# A nanobody against a phage nucleoside 2-deoxyribosyltransferase

A tryptophan on the last helix of the target offers a large aromatic face to a binder, just before the chain ends in a lysine. The target is a nucleoside 2-deoxyribosyltransferase, or possibly one domain of it, from an unclassified member of the Caudoviricetes. The binder is a 120-residue nanobody. Structures and outcomes alike are computed rather than measured, with each effect judged by comparing predicted interfaces.

Target sequence: MSEVFLGGTCAGPDYREQLIPLLTVPYFNPVVKDWKPEDAAKEDIAKQSASINVFVITPAAVGMYSIAELTELAIQSEKPLFVMFMEVEGYTWNEHQQKSNDQIKKLLSRYKAFIFEDLAKMANVINWMAK

Starting nanobody: QVQLVETGGGLVQAGGSLRLSCAASGNISSLYFMGWFRQAPGKQRELVAAIRSDGEPLYADSVKGRFTISRDNTKGSVYLQMNSLKPEDTAVYYCAALERRLFRPIRLYWGRGTQVTVSS

Co-folded model of the target and the binder:
Amino acid sequence: MSEVFLGGTCAGPDYREQLIPLLTVPYFNPVVKDWKPEDAAKEDIAKQSASINVFVITPAAVGMYSIAELTELAIQSEKPLFVMFMEVEGYTWNEHQQKSNDQIKKLLSRYKAFIFEDLAKMANVINWMAK
Amino acid sequence: QVQLVETGGGLVQAGGSLRLSCAASGNISSLYFMGWFRQAPGKQRELVAAIRSDGEPLYADSVKGRFTISRDNTKGSVYLQMNSLKPEDTAVYYCAALERRLFRPIRLYWGRGTQVTVSS
């Protein structure tokens, strides 16, 4: 069973390439080469069964559904939800996006999500919590 | 179900000390870790310190050496000794506990919070 679900942005430089080597616990990576309808069901099952839900959001994609999904988890789920808004090579947040990100973080914090600014610190907490 | 009640918050001058206590009630035998998070106005909720049932602690870098977490598994209590307090430690401190049982969903419980104010 996967301990950690690795949600969030799938396009562009993939944060999972930086995070996965730091994890000492099982994880589910929802990124697939040839997405099929049955992949949605596998992802939903993994989110429901994982001990920790991780969502890293980058500017490499518009990502509107990821924000809705993340907010739904924060409101409805009693499991730990770890969130990071992360710039990646070749993609940075503009001023309006930064303001929106700040408001989303405030919303998520109201629903007890854990906001991180550093992948290594996030991994350390995950590894400690899931041990 | 688990209920968490924090005590020990208050007003203290910089350099002073406070001891926070959190008592868990209900089915406490399934609690995997207990800990403390804090949230200052306008900031995100952040980990301060947590301790697993095996006694292994985890501290935020900003509090290492100044804060000590301890746990009484039989009472279902967790304590945070806060020394050398600084104004940036001002926040609402929330007790948290993670329930982990075989074949049951993991559940994270939160207390109502206790205010800590450090004046300069």

Numbering runs sequentially along each chain, without an antibody scheme. In the starting model, the nanobody's Phe33, Ala50, Arg52 and Leu58 gather around that tryptophan, the target's Trp128. CDR3 reaches the target's Ser51, Glu78 and Pro80, while framework residues cover Lys112, Phe114 and Ile115.

All mutations are in the nanobody. Each variant is made from, and compared with, the best design so far, which I call the baseline.

## Tyrosine 32 to lysine

Changing tyrosine 32 to lysine in CDR1 is predicted to stabilize the complex. The tyrosine hydrogen-bonds to the backbone of the target's Lys131, and the lysine does the same. The contacts therefore don't explain the gain, although a slender, flexible side chain may fit more easily beside the end of the helix. This variant becomes the baseline.

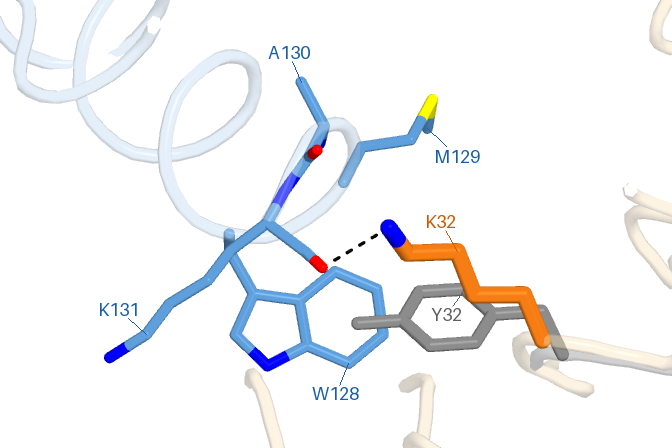
Tyrosine 32 to lysine, with the old side chain in gray, the new one in orange and the target's Trp128 through Lys131 in blue. Dashes in these pictures mark polar contacts in a single prediction; only those that persist from model to model count as bonds in the text.

## Isoleucine 106 to leucine

In CDR3, isoleucine 106 to leucine is predicted to be neutral. Either isomer rests against the target's Ser51, so the branching seems to matter little. Elsewhere, the nanobody's Leu98 gains contact with Met129 and its Arg100 loses a salt bridge to Glu3. The baseline keeps isoleucine.

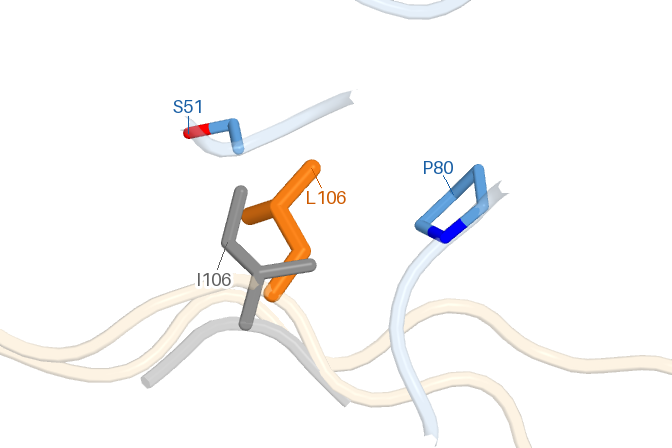
Isoleucine 106 to leucine, near the target's Ser51 and Pro80.

## Lysine 32 to valine

Replacing lysine 32 with valine makes no appreciable predicted difference. Valine cannot make the hydrogen bond to the target's Lys131 backbone and finds no lasting contact of its own, while the nanobody's Ile106 and Leu108 pick up contacts with Lys79 and Pro80. The bond is apparently dispensable, or its loss is offset. Lysine stays.

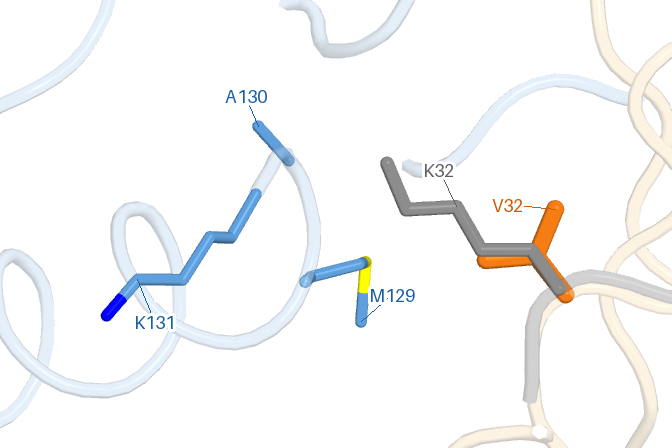
Lysine 32 to valine, beside the target's Met129, Ala130 and Lys131.

## Leucine 58 to histidine

The mutation of leucine 58 to histidine, in CDR2, is predicted to be deleterious. Leucine lies against the target's Val125 and Trp128, a hydrophobic patch on the helix. Histidine still meets the tryptophan but trades Val125 for Asn124. A polar ring is probably a poorer match for this patch, and the baseline is unchanged.

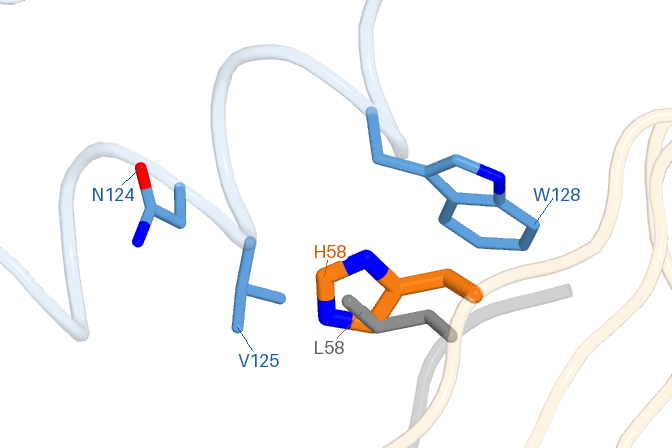
Leucine 58 to histidine, with the target's Asn124, Val125 and Trp128.

## Glutamate 56 to aspartate and arginine 107 to asparagine

Together, glutamate 56 to aspartate in CDR2 and arginine 107 to asparagine in CDR3 are predicted to destabilize the complex. Position 56 keeps its main-chain hydrogen bond to the target's Trp128, but neighboring Pro57 loses its own. At position 107, arginine lies along the target's Glu78 and forms a salt bridge with it, whereas the short, neutral asparagine only grazes it. The lost charge pair is a plausible cause, though this variant cannot separate the two mutations. Neither is kept.

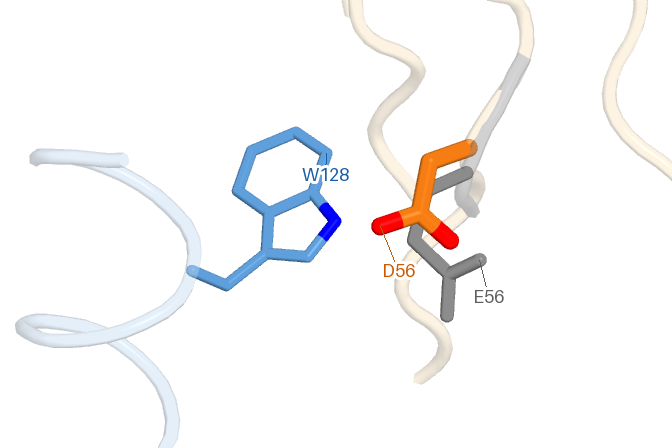
Glutamate 56 to aspartate, next to the target's Trp128.

## Arginine 107 to tyrosine

On its own, arginine 107 to tyrosine is predicted to be deleterious. The ring is large enough to stay against the target's Glu78, but it has no positive charge and the salt bridge disappears. Simply covering the glutamate seems to be insufficient, so arginine remains.

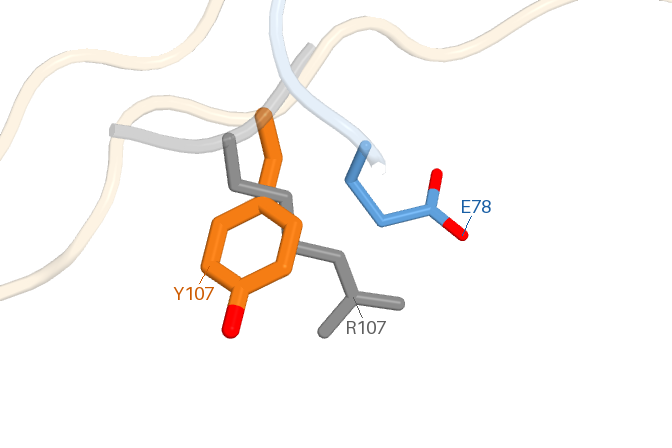
Arginine 107 to tyrosine, facing the target's Glu78.

## Arginine 100 to glutamine

The prediction for arginine 100 to glutamine, in CDR3, is neutral. Arginine makes a salt bridge with the target's Glu3 and a hydrogen bond to Ser51. The glutamine amide preserves the hydrogen bond, and the nanobody's Lys32 gains one to the Met129 backbone. This salt bridge looks more expendable than the one to Glu78. With nothing gained overall, the baseline stands.

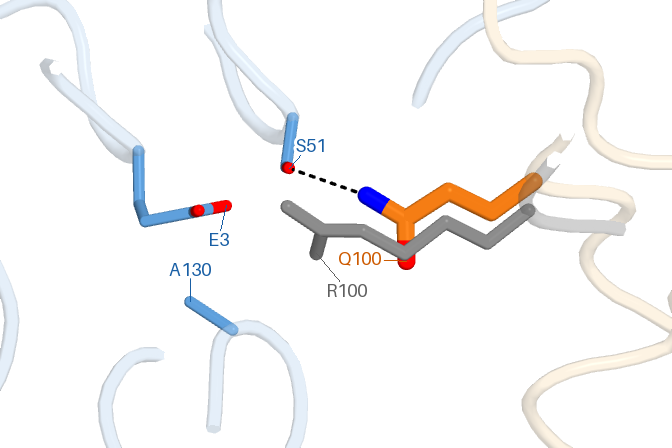
Arginine 100 to glutamine, with the target's Glu3, Ser51 and Ala130.

## Lysine 32 to tryptophan

Mutating lysine 32 to tryptophan is predicted to destabilize the complex severely. The indole spreads over the target's Met129, Ala130 and Lys131, but the hydrogen bond to the Lys131 backbone is gone, as is the main-chain bond from the nanobody's Glu56 to Trp128.

Valine also lacks the Lys131 bond and is tolerated, so bulk is the likelier problem. A large ring may shift the nanobody against the helix, which would also fit lysine's advantage over tyrosine. The baseline keeps lysine.

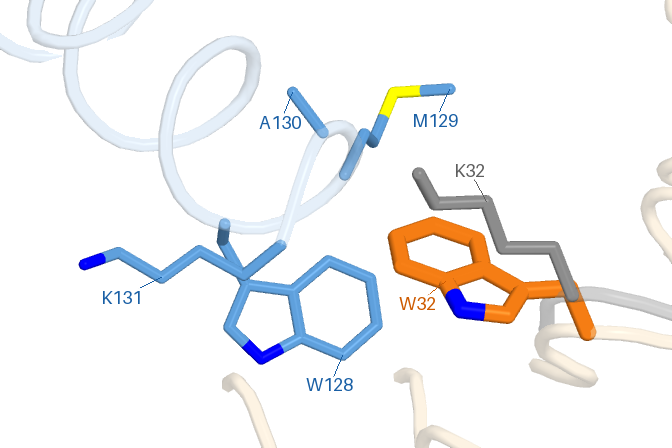
Lysine 32 to tryptophan, alongside the target's Trp128 through Lys131.

## Leucine 58 to lysine

Leucine 58 to lysine is predicted to be strongly deleterious. Locally the lysine looks well placed, retaining the target's Val125 and Trp128 and adding a hydrogen bond to Asn124. However, the nanobody's Glu56 and Pro57 both lose their main-chain bonds to Trp128. As with histidine, a polar group reaches toward Asn124 and the variant suffers, which suggests that CDR2 sits best with a nonpolar residue here. Leucine is retained.

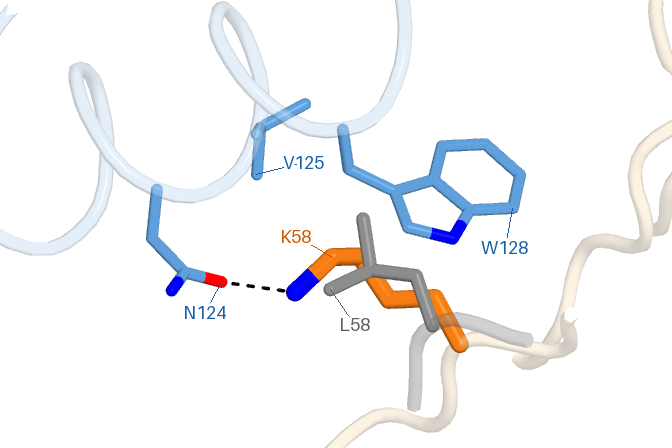
Lysine in place of leucine 58, against the target's Asn124, Val125 and Trp128.

## Arginine 100 to leucine

With arginine 100 changed to leucine, the complex is predicted to be less stable. Leucine holds on to neither Glu3 nor Ser51 of the target. New contacts appear elsewhere, from the nanobody's Lys32 to Ala130, Ile106 to Pro80, and Arg101 to Glu78 as a salt bridge, but they do not compensate. Since glutamine is tolerated, the hydrogen bond to Ser51 is probably what counts. The mutation is dropped.

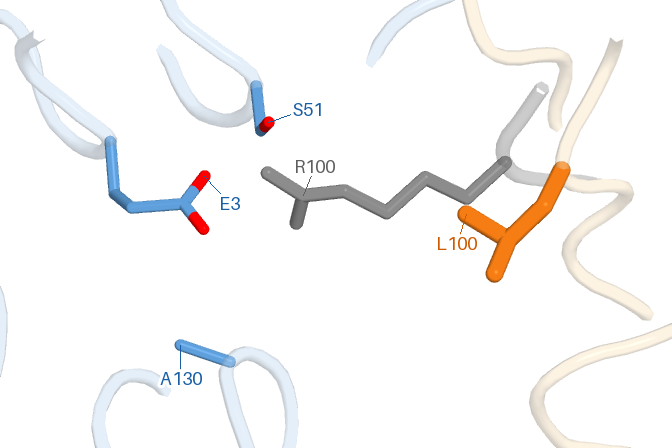
Leucine in place of arginine 100, near the target's Glu3, Ser51 and Ala130.

## Phenylalanine 33 to aspartate and arginine 107 to tyrosine

Combining phenylalanine 33 to aspartate in CDR1 with arginine 107 to tyrosine is predicted to be deleterious. Phenylalanine contacts the target's Trp128 and Met129, while aspartate reaches only the tryptophan. Tyr107 hardly meets Glu78, and the nanobody's Arg52 and Pro57 lose their hydrogen bonds to Trp128. Its Leu98 moves from Pro80 to Met129, and Lys32 and Pro105 gain contacts with Met129 and Ser49, respectively.

A carboxylate should suit this hydrophobic spot poorly, but the tyrosine mutation is already unfavorable alone, so the aspartate's share is uncertain. Both are set aside.

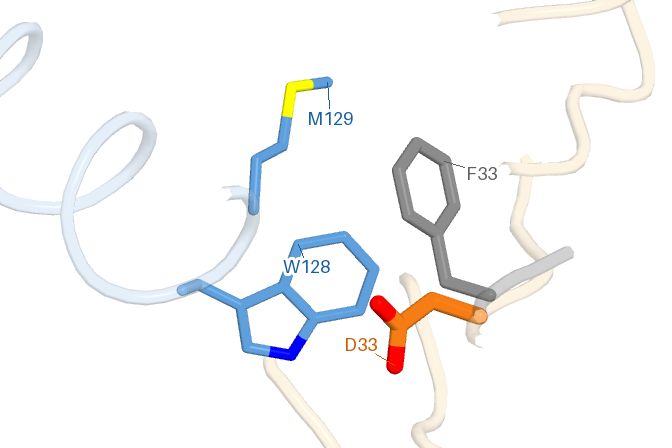
Phenylalanine 33 to aspartate, by the target's Trp128 and Met129.

## Arginine 52 to glutamate

A large destabilization is predicted for arginine 52 to glutamate in CDR2. Arginine lies against the target's Trp128 and Lys131 and donates a hydrogen bond to the Trp128 backbone. Its charge sits close to that of Lys131, so a reversal might seem attractive, yet the variant cannot be placed reliably on the target. Glutamate is shorter and cannot donate that bond, which may outweigh any attraction to the lysine. Arginine stays.

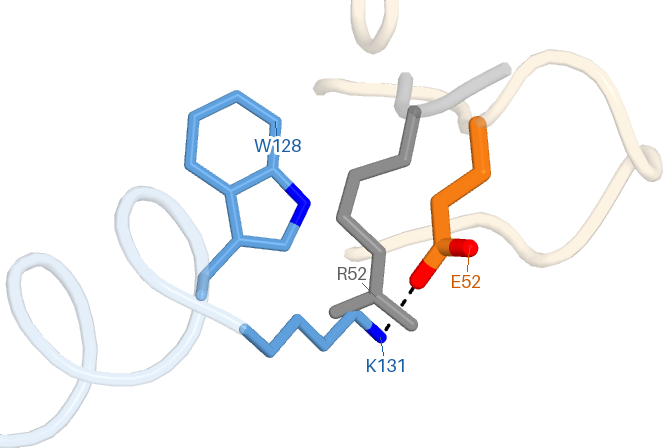
Arginine 52 to glutamate, with the target's Trp128 and Lys131.

## Glutamate 56 to tyrosine

Glutamate 56 to tyrosine is predicted to destabilize the complex. The main-chain hydrogen bond to the target's Trp128 survives, the new ring adds contact with that tryptophan, and the nanobody's Ile106 gains contact with Lys79. Nothing in these contacts accounts for the setback. The baseline keeps glutamate.

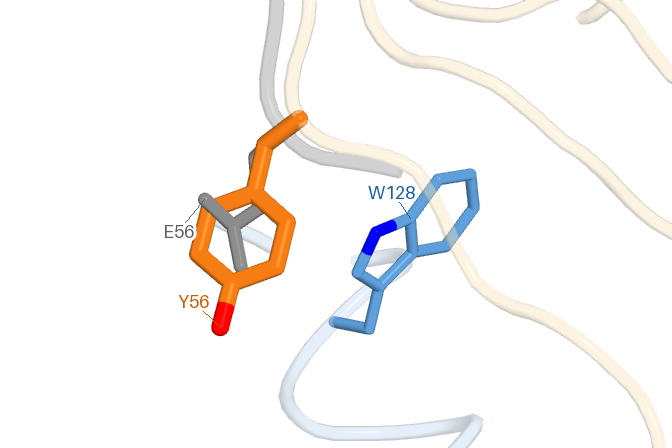
Glutamate 56 to tyrosine, beside the target's Trp128.

## Glutamate 99 to leucine and arginine 101 to isoleucine

Two CDR3 mutations, glutamate 99 to leucine and arginine 101 to isoleucine, are jointly predicted to be beneficial. Neither position has a persistent target contact before or after. Elsewhere, the nanobody's Lys32 gains contact with Ala130, Arg100 loses its salt bridge to Glu3, and Ile106 loses contact with Ser51.

These shifts offer no clear explanation. Exchanging two charged residues for hydrophobic ones may alter how the loop folds, but neither mutation can be credited individually. Both enter the baseline.

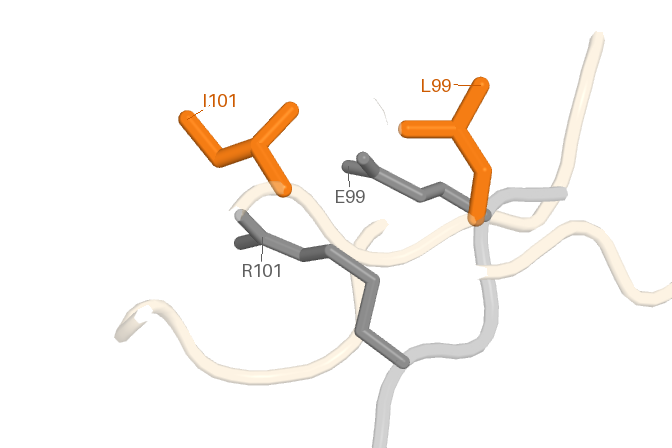
Glutamate 99 to leucine and arginine 101 to isoleucine, with no target residue close enough to be drawn.

## Isoleucine 51 to leucine

In CDR2, isoleucine 51 to leucine is predicted to stabilize the complex. Both side chains only brush the target's Trp128, and the nanobody's Lys32 loses a hydrogen bond to the Ala130 backbone, so the gain has no evident source at the interface. Position 51 usually points into the nanobody core, and a change there could adjust how its neighbors Ala50 and Arg52 meet the tryptophan. Leucine is carried forward.

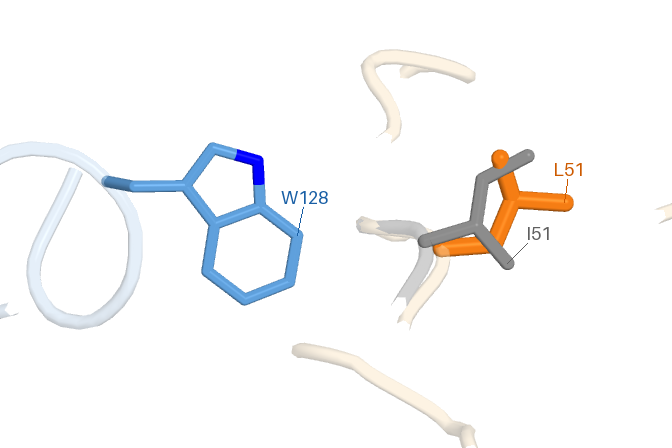
Isoleucine 51 to leucine, near the target's Trp128.

## Arginine 107 to asparagine

Made alone on the updated baseline, arginine 107 to asparagine is predicted to be deleterious. Asparagine stays in contact with the target's Glu78 but cannot form the salt bridge, and the framework's Gln44 loses a hydrogen bond to the target's Ile115 backbone. A small neutral residue and a large one both fall short here, which points to the charge as the useful feature. Arginine is kept.

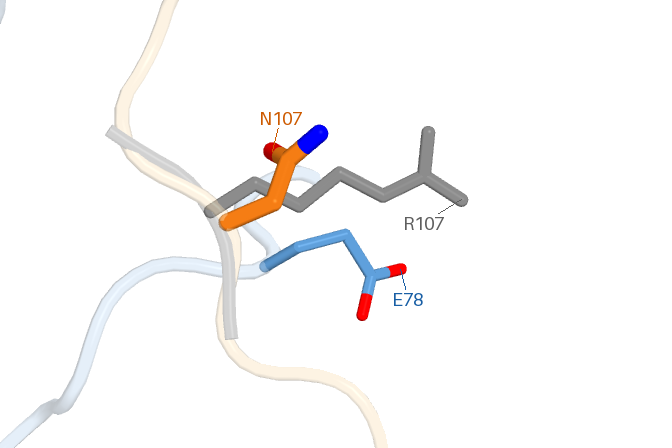
Arginine 107 to asparagine, facing the target's Glu78.

## Arginine 52 to aspartate

For arginine 52 to aspartate, the predicted effect is strongly deleterious. As with glutamate, the modelling yields no trustworthy arrangement of the complex, so new contacts cannot be described. Aspartate presumably lacks both the reach to cover the target's Trp128 and the donor group to bond with its backbone. The baseline is unchanged.

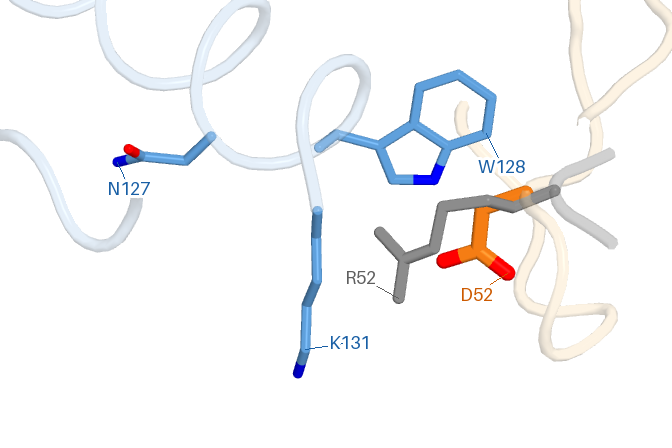
Arginine 52 to aspartate, with the variant superposed on the earlier design's pose beside the target's Asn127, Trp128 and Lys131.

## Arginine 52 to leucine and arginine 100 to leucine

The pairing of arginine 52 to leucine with arginine 100 to leucine is predicted to destabilize the complex greatly, and it leaves the nanobody's placement uncertain. In the baseline, Arg52 hydrogen-bonds to the target's Trp128 backbone, and Arg100 to Ser51 and the Ser49 backbone. Leucine side chains can make none of these bonds. Leu100 alone carries a milder penalty on an earlier baseline, which hints that losing Arg52 contributes, although Leu52 is not tested separately. Neither mutation is adopted.

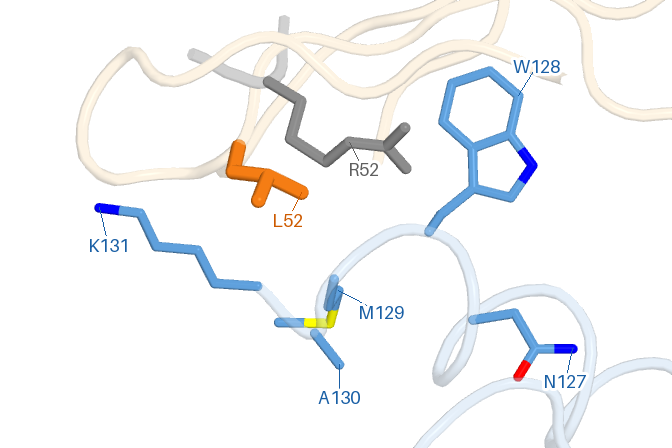
Arginine 52 to leucine, with the target's Asn127 through Lys131.

## The resulting design

The best design carries tyrosine 32 to lysine, isoleucine 51 to leucine, glutamate 99 to leucine and arginine 101 to isoleucine. It is predicted to form a much more stable complex than the starting nanobody, with moderate confidence in the modelled interface. None of the four new side chains is among its steady target contacts, so their benefit may be indirect.

Final nanobody: QVQLVETGGGLVQAGGSLRLSCAASGNISSLKFMGWFRQAPGKQRELVAALRSDGEPLYADSVKGRFTISRDNTKGSVYLQMNSLKPEDTAVYYCAALLRILFRPIRLYWGRGTQVTVSS

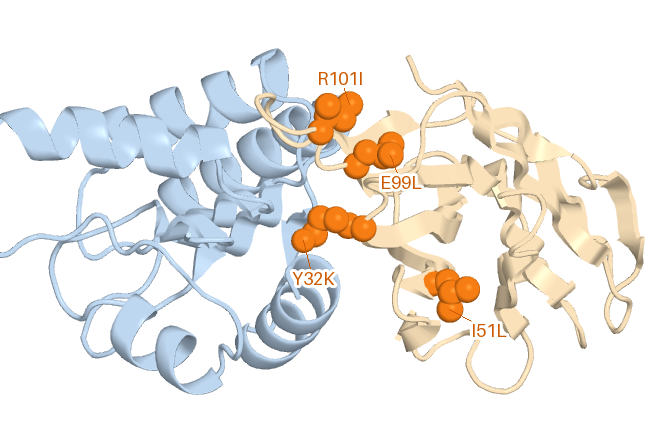
The final complex, with the target in pale blue, the nanobody in pale orange and the side chains that differ from the start as orange spheres.

## What this target wants from a binder

The predictions favor a binder built around the target's Trp128. That means arginine at nanobody position 52, to lie against the ring and bond to the backbone, and a nonpolar leucine at 58, to cover Val125 as well. Phe33 and the main-chain bonds from positions 56 and 57 complete this arrangement.

In CDR3, they favor a positive charge at 107 for the target's Glu78, and a hydrogen-bonding side chain at 100, arginine or glutamine, for Ser51. Isoleucine and leucine serve equally at 106. The nanobody's Phe37, Leu98, Leu108 and Trp110 cover the target's Pro80 and Phe114 between them, but their requirements are untested. Away from the main contacts, the models prefer lysine or valine at 32, leucine at 51, and the hydrophobic pair at 99 and 101.

The predictions argue against acidic residues at 52, polar ones at 58, neutral ones at 107, leucine at 100, tyrosine at 56 and bulky rings at 32. Extra contact with the helix is not in itself a predicted benefit, especially when it costs the main-chain hydrogen bonds to Trp128.